Q: Which surface of the target, a YgiT-type zinc finger protein, does this 89-residue minibinder cover?

Target: MKCPICEGDMERKKVPYTIGSVKLGTFEADVCSSCGEIFFTEKSSDAIDKNAKASGLWGLEKKGKIGYSGNSLIVRIPKKVAEFMKLKKGRGILIKPEDKKRLIIETE

Starting binder: NEYAPLRSFILQYRSLLGEREAERLDDFLRGRIEEREEIKKLIRDLEAFLKELREELKDPEISEERRRDIKKAIIIIEKFIEEQKKKLQ

Modelled complex:
């Protein structure tokens, strides 16, 4: 099977699937030897879909708006995100931009 | 299977796509979107999404990793749209 991106040859092997830093298992995929892109098989994709939904890692995305508190900008952390990350009032954080559109917040 | 690369793309690039679009594409691939008019709407929404991705590529400040991911997404989505337009005639 040819790579959909670069039409290079592909090798079938087992590849980890992750969401962020969380590994959900290893699954069979075709990996392009030229560009390195990974294409999980249909059976692997079904298993990954089940595992990801069960993990609670999907469904955390929420649209919001930047708000104000006094003269400071604020961002409200959605309840599901706070529960998933086990965030509590008073927890220390480091805030840094990844670029002009993405903000990283690291806890502890 | 002709949709296998798109399934894998959805799984790997869910955060780039956004959950709404990822769910719609997954519904299509599972056969839950078969109506001609719904497929046309999906195509129009994906074309609007491609326009957003191309605009983001003009930003010199995005990370190289995100730039590579956007370029890959454009390739896969464009191929998907082309294939669907041929089927719709």
């Amino acid at each position: 099977m040819k790579c959909p991106i670069c039409e290079g040859d592909m090798e079938r092997k087992k590849v980890p699937y992750t969401i962020g830093s969380v590994k959900l298992g290893t699954f069979e995929a075709d990996v392009c030897s030229s560009c390195g892109e990974i294409f999980f098989t249909e059976k692997s994709s079904d298993a990954i879909d089940k595992n990801a939904k069960a993990s609670g890692l999907w469904g955390l995305e929420k649209k919001g708006k930047i708000g104000y508190s006094g003269n400071s900008l604020i961002v409200r952390i959605p309840k599901k995100v706070a529960e998933f990350m086990k965030l509590k009032k008073g927890r220390g954080i480091l805030i840094k931009p990844e670029d002009k559109k993405r903000l990283i917040i690291e806890t502890e | 299977n002709e949709y296998a690369p798109l399934r894998s793309f959805i799984l790997q690039y869910r955060s780039l796509l956004g959950e709404r679009e990822a769910e719609r594409l997954d519904d299509f691939l599972r056969g839950r979107i078969e109506e001609r008019e719904e497929i046309k709407k999906l195509i129009r929404d994906l074309e609007a999404f491609l326009k957003e991705l191309r605009e983001e590529l003009k930003d010199p400040e995005i990370s190289e990793e995100r730039r590579r991911d956007i370029k890959k997404a454009i390739i896969i989505i464009e191929k998907f749209i082309e294939e669907q337009k041929k089927k719709l005639q």

A: Binder helix 1 lies across the target's E37–F40 strand and the helix bearing S45 and I48. Helix 2 reaches the target's G59 loop, and helix 4 covers its P4 and I5. All structures and outcomes here are computed, not measured.

Q: L11 in binder helix 1 touches target S45, I48 and W58, and its backbone hydrogen-bonds to Y17. Is binding up, down or flat after L11→A?

A: Up, in the prediction, so this becomes the baseline, the design later candidates build on. A11 keeps target S45 and I48, while the backbones of binder S8 and Q12 gain hydrogen bonds to target S45 and Y17. Some other contacts disappear, but the smaller side chain may let the helix settle better.

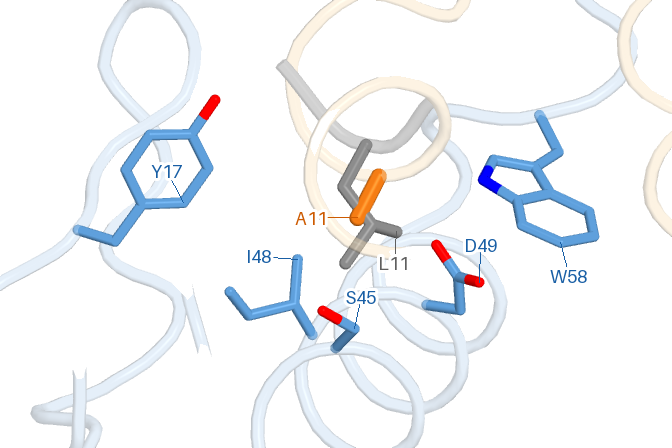
L11→A, with the old side chain gray, the new one orange, and target Y17, S45, I48, D49 and W58 blue. Here and below, any dashes link polar atoms that lie close in one sampled model; the discussion ignores those that don't recur across predictions.

Q: Binder loop residue E34 has no lasting target contact. How would you classify E34→S?

A: As affinity-reducing, by prediction. The binder has no reliable placement, which the contacts don't explain.

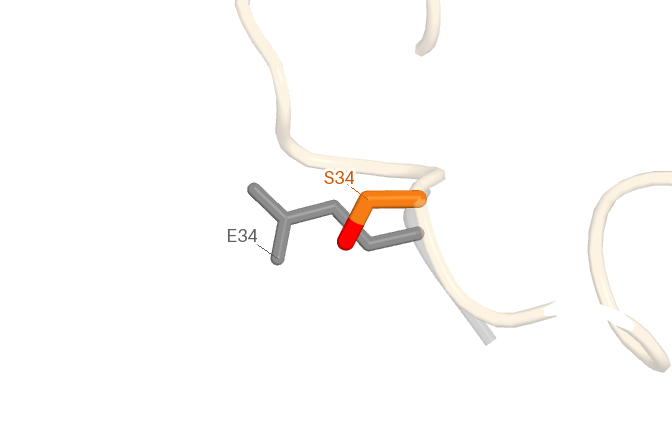
E34→S, with no target residue near enough to draw.

Q: Binder E19, in helix 2, hydrogen-bonds to the backbone of target G59 and L60; K79, in helix 4, to that of target P4. Before I order E19→N + K79→I, does it hurt?

A: Yes, predicted binding suffers, and the pose is uncertain. Asparagine may fall short and isoleucine's side chain cannot hydrogen-bond, but their effects aren't separated.

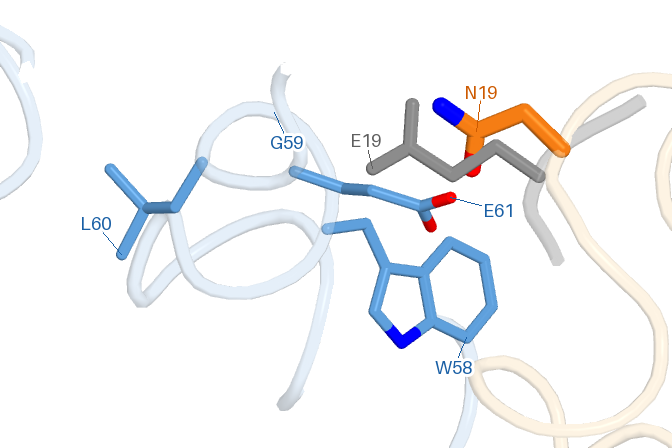
E19→N beside target W58, G59, L60 and E61.

Q: Binder Y13, in helix 1, grazes target E37, and binder loop residue E61 grazes target D99. Which way does affinity move with Y13→F + E61→Y?

A: Downward, as modelled. F13 has no stable contact, and Y61 rests against target K100. Binder S8 and A11 lose contacts with target S45 and I48, which may account for the drop.

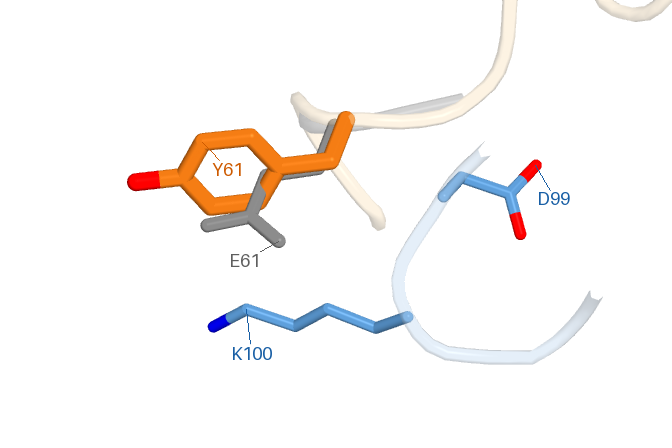
E61→Y near target D99 and K100, with the old binder overlaid on the new pose.

Q: K72 in binder helix 4 forms a salt bridge with target E37. How does K72→H compare with the baseline?

A: It is predicted to bind worse, with no dependable pose. Histidine, shorter and mostly uncharged, probably cannot keep that bridge.

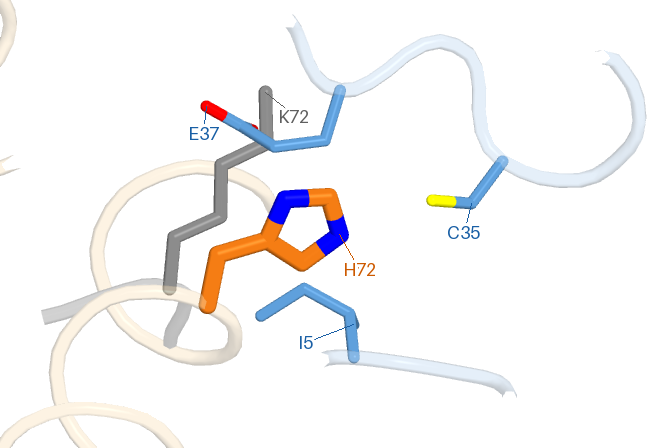
K72→H beside target I5, C35 and E37.

Q: In binder helix 1, R7 pairs with target E42 and D46, while Q12 touches target Y17 and F40 and hydrogen-bonds to I38's backbone. Up, down or flat after R7→K + Q12→K?

A: Far down, by prediction, and the placement is unresolved. Lysine may reproduce neither arginine's forked hydrogen bonding nor glutamine's amide contacts, though either mutation could dominate.

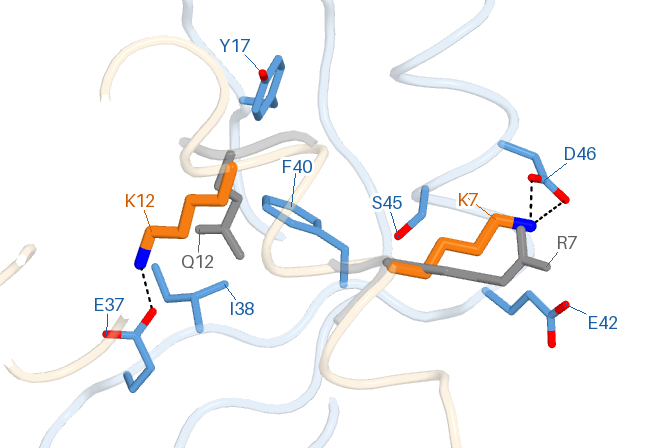
R7→K + Q12→K amid target residues including Y17, I38, F40, E42 and D46.

Q: The binder's terminal N1 hydrogen-bonds to target E42. How does N1→Y classify?

A: Affinity-reducing, as computed. No trustworthy pose emerges; a bulky ring may be unable to replace the small amide's bond.

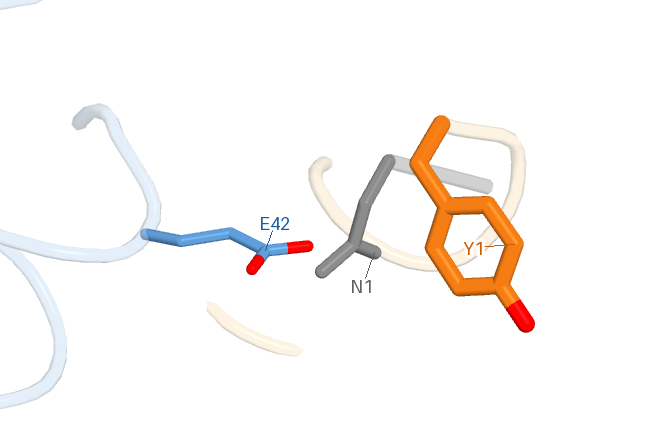
N1→Y beside target E42.

Q: Binder E19 bonds to the target's G59–L60 backbone but sits near a like charge, target E61. Would E19→K hurt?

A: Yes, binding is expected to suffer, and the docking is uncertain. Backbone NH groups need an acceptor, which lysine's side chain lacks, and that probably outweighs any relief of repulsion.

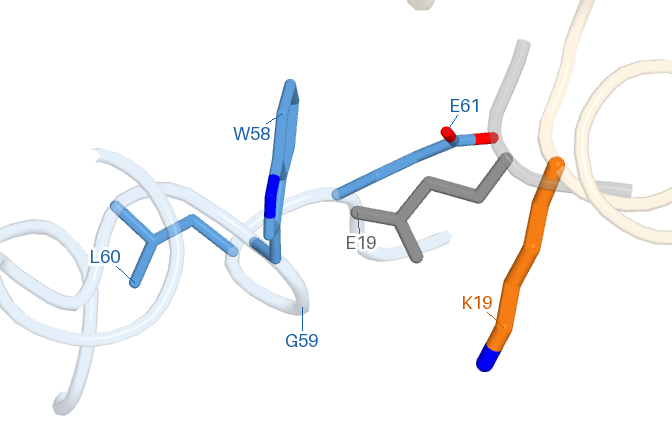
E19→K beside target W58, G59, L60 and E61.

Q: P5 in binder helix 1 sits against target P4. Where does affinity go with P5→S?

A: Sharply downward in the prediction, without a settled pose. Proline's ring may supply both a nonpolar contact and rigidity near the start of the helix.

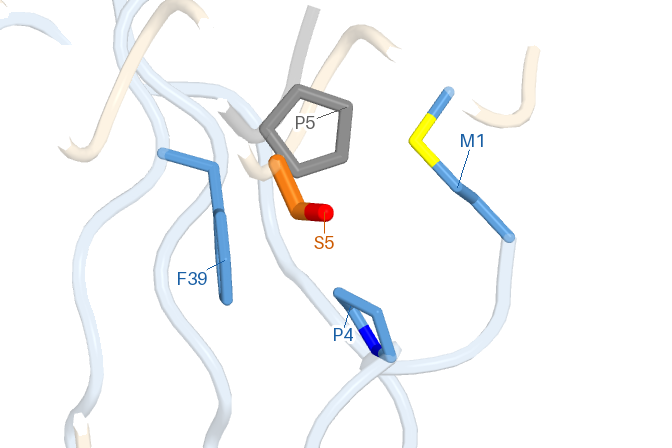
P5→S beside target M1, P4 and F39.

Q: I75 in binder helix 4 leans on target I5. How does I75→A compare with the baseline?

A: Its modelled binding is worse and its placement doubtful. Alanine is probably too small to maintain that hydrophobic contact.

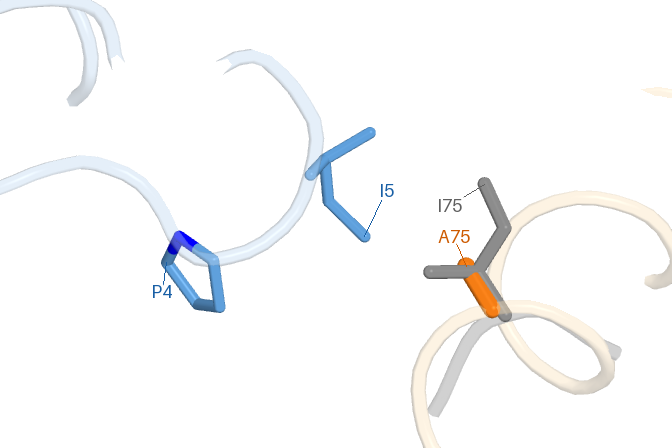
I75→A beside target P4 and I5.

Q: Binder K79 donates a hydrogen bond to target P4's backbone. Up, down or flat after K79→Y?

A: Down, as predicted binding goes, with no clear pose. A flexible amine may reach that carbonyl where a stiff ring cannot.

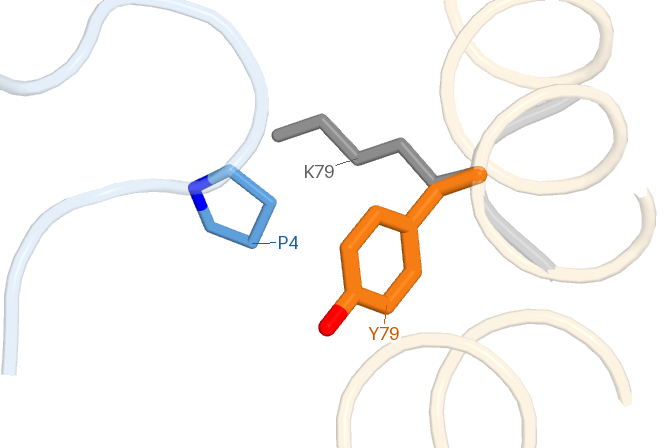
K79→Y beside target P4.

Q: Binder E19 holds the target's G59 loop, and binder loop residue I62 brushes target D99 and R102. How would you class E19→Y + I62→V?

A: Affinity-reducing, by prediction. The complex is poorly defined. Losing glutamate's backbone bonds is a plausible cause, though valine's share is unknown.

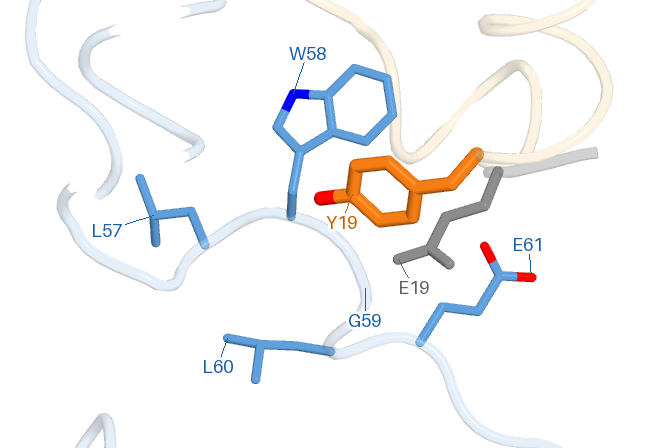
E19→Y beside target L57 through E61.

Q: Would N1→I hurt, given binder N1's hydrogen bond to target E42?

A: Yes, computed binding suffers, and the pose is unreliable. Isoleucine has no polar group to offer, which may be why.

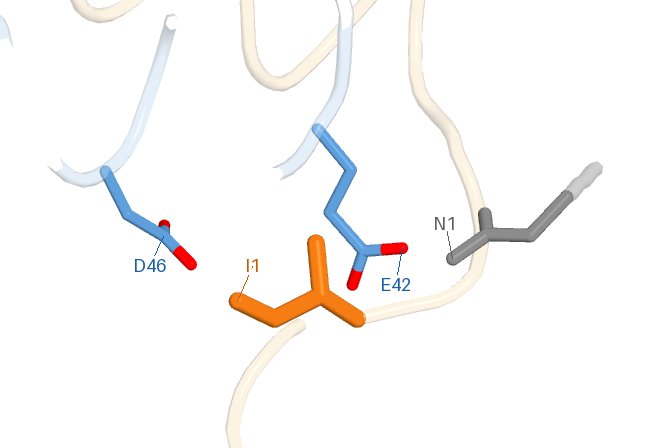
N1→I overlaid on the earlier design's pose, near target E42 and D46.

Q: R14 in binder helix 1 lies against target W58, next to the backbone that binder E19 holds. Which way does affinity move with R14→W + E19→K?

A: Downward, as modelled, with no convincing placement. E19→K is unfavorable alone, so tryptophan cannot be judged from this candidate.

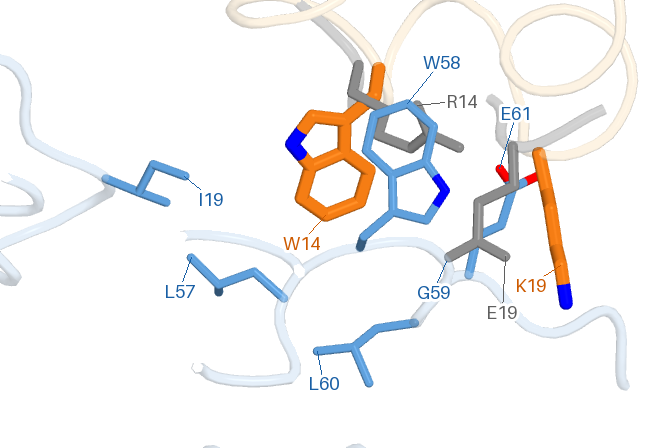
R14→W + E19→K near target I19 and L57 through E61.

Q: R30 in binder helix 2 forms a salt bridge with target D46, and binder E61 skims target D99. How does R30→K + E61→D compare?

A: It is predicted to bind better and becomes the baseline. K30 has no persistent contact, while D61 forms a salt bridge with target K100. The shorter acid may suit that loop, but neither mutation is tested alone.

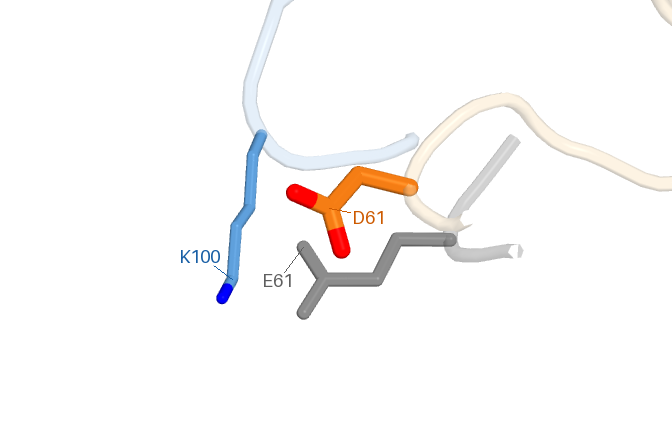
E61→D beside target K100.

Q: On this baseline, binder N1 still hydrogen-bonds to target E42. Up, down or flat after N1→Y?

A: Far down, in the prediction. Y1 finds no steady partner, and binder E19 loses its backbone hydrogen bond to target E61. This again suggests that a small polar residue suits the terminus.

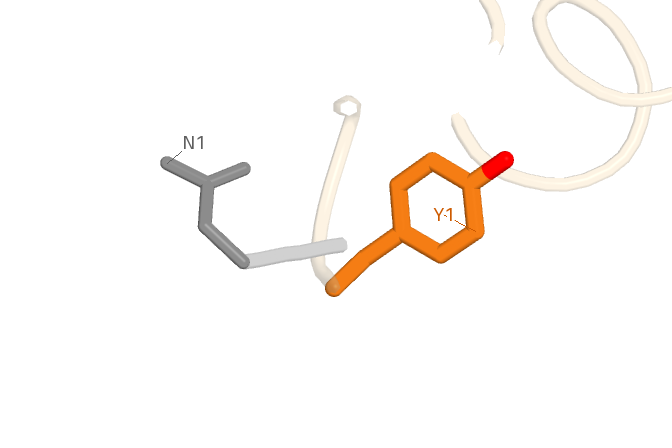
N1→Y, with the old binder overlaid on the new pose and no target residue close enough to draw.

Q: D26 in binder helix 2 sits near another acid, target D49. How does D26→E classify?

A: Neutral for predicted affinity, so the baseline keeps D26. Glutamate remains near target D49, presumably leaving the repulsion unchanged.

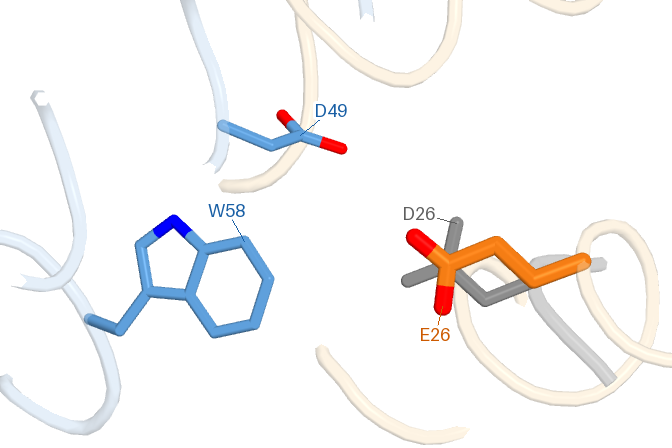
D26→E near target D49 and W58.

Q: E21 in binder helix 2 makes no regular target contact. Before I order E21→R, does it hurt?

A: No, it helps predicted binding greatly and is kept. R21 has no regular contact either, and a salt bridge between binder D59 and target K101 disappears, so the contacts don't explain the gain.

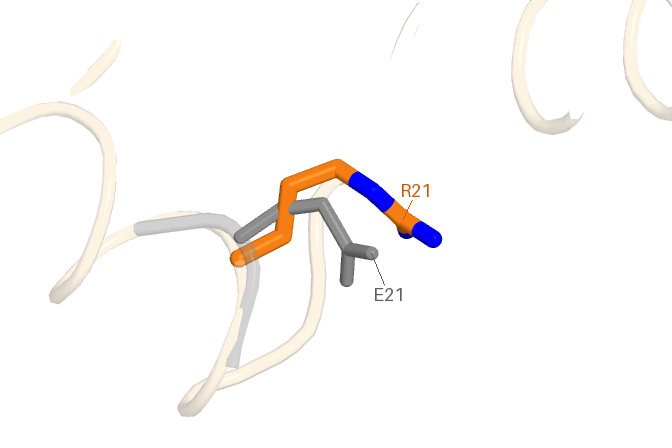
E21→R, with no target residue within drawing range.

Q: Which design comes out best overall?

A: The one carrying L11→A + E21→R + R30→K + E61→D. It is predicted to bind far better than the start, with a confidently modelled interface.

Its sequence: NEYAPLRSFIAQYRSLLGERRAERLDDFLKGRIEEREEIKKLIRDLEAFLKELREELKDPDISEERRRDIKKAIIIIEKFIEEQKKKLQ

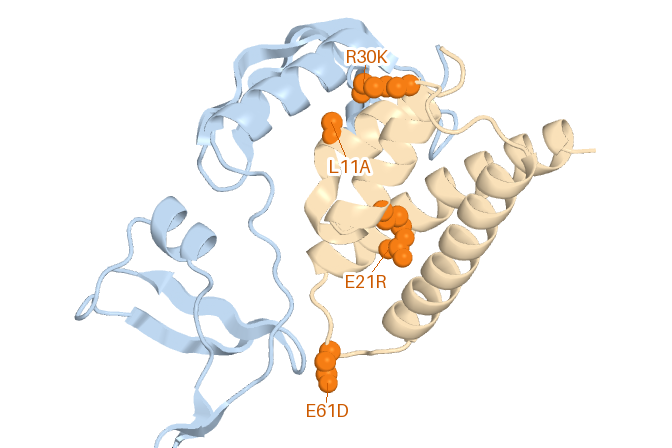
The whole final complex, with the target pale blue, the binder pale orange, and side chains that differ from the start as orange spheres.

Q: What does this target want from a binder?

A: In binder helix 1, the predictions favor proline at 5 against target P4 and F39, and alanine over leucine at 11 against S45 and I48. They also favor keeping binder R7 by the target's acidic helix and Q12 by its strand, though those two are only changed together.

Elsewhere on the binder, they favor a small amide at 1, glutamate at 19 for the target's loop backbone, a bulky hydrophobic residue at 75, and lysines at 72 and 79 for target E37 and the P4 carbonyl. Binder K30 and D61 are favored as a pair, and R21 and E34 for reasons the contacts don't reveal.

They disfavor reversing the charge at 19, shrinking 75, swapping the proline for serine, and putting rings in place of the polar side chains at 1, 72 or 79.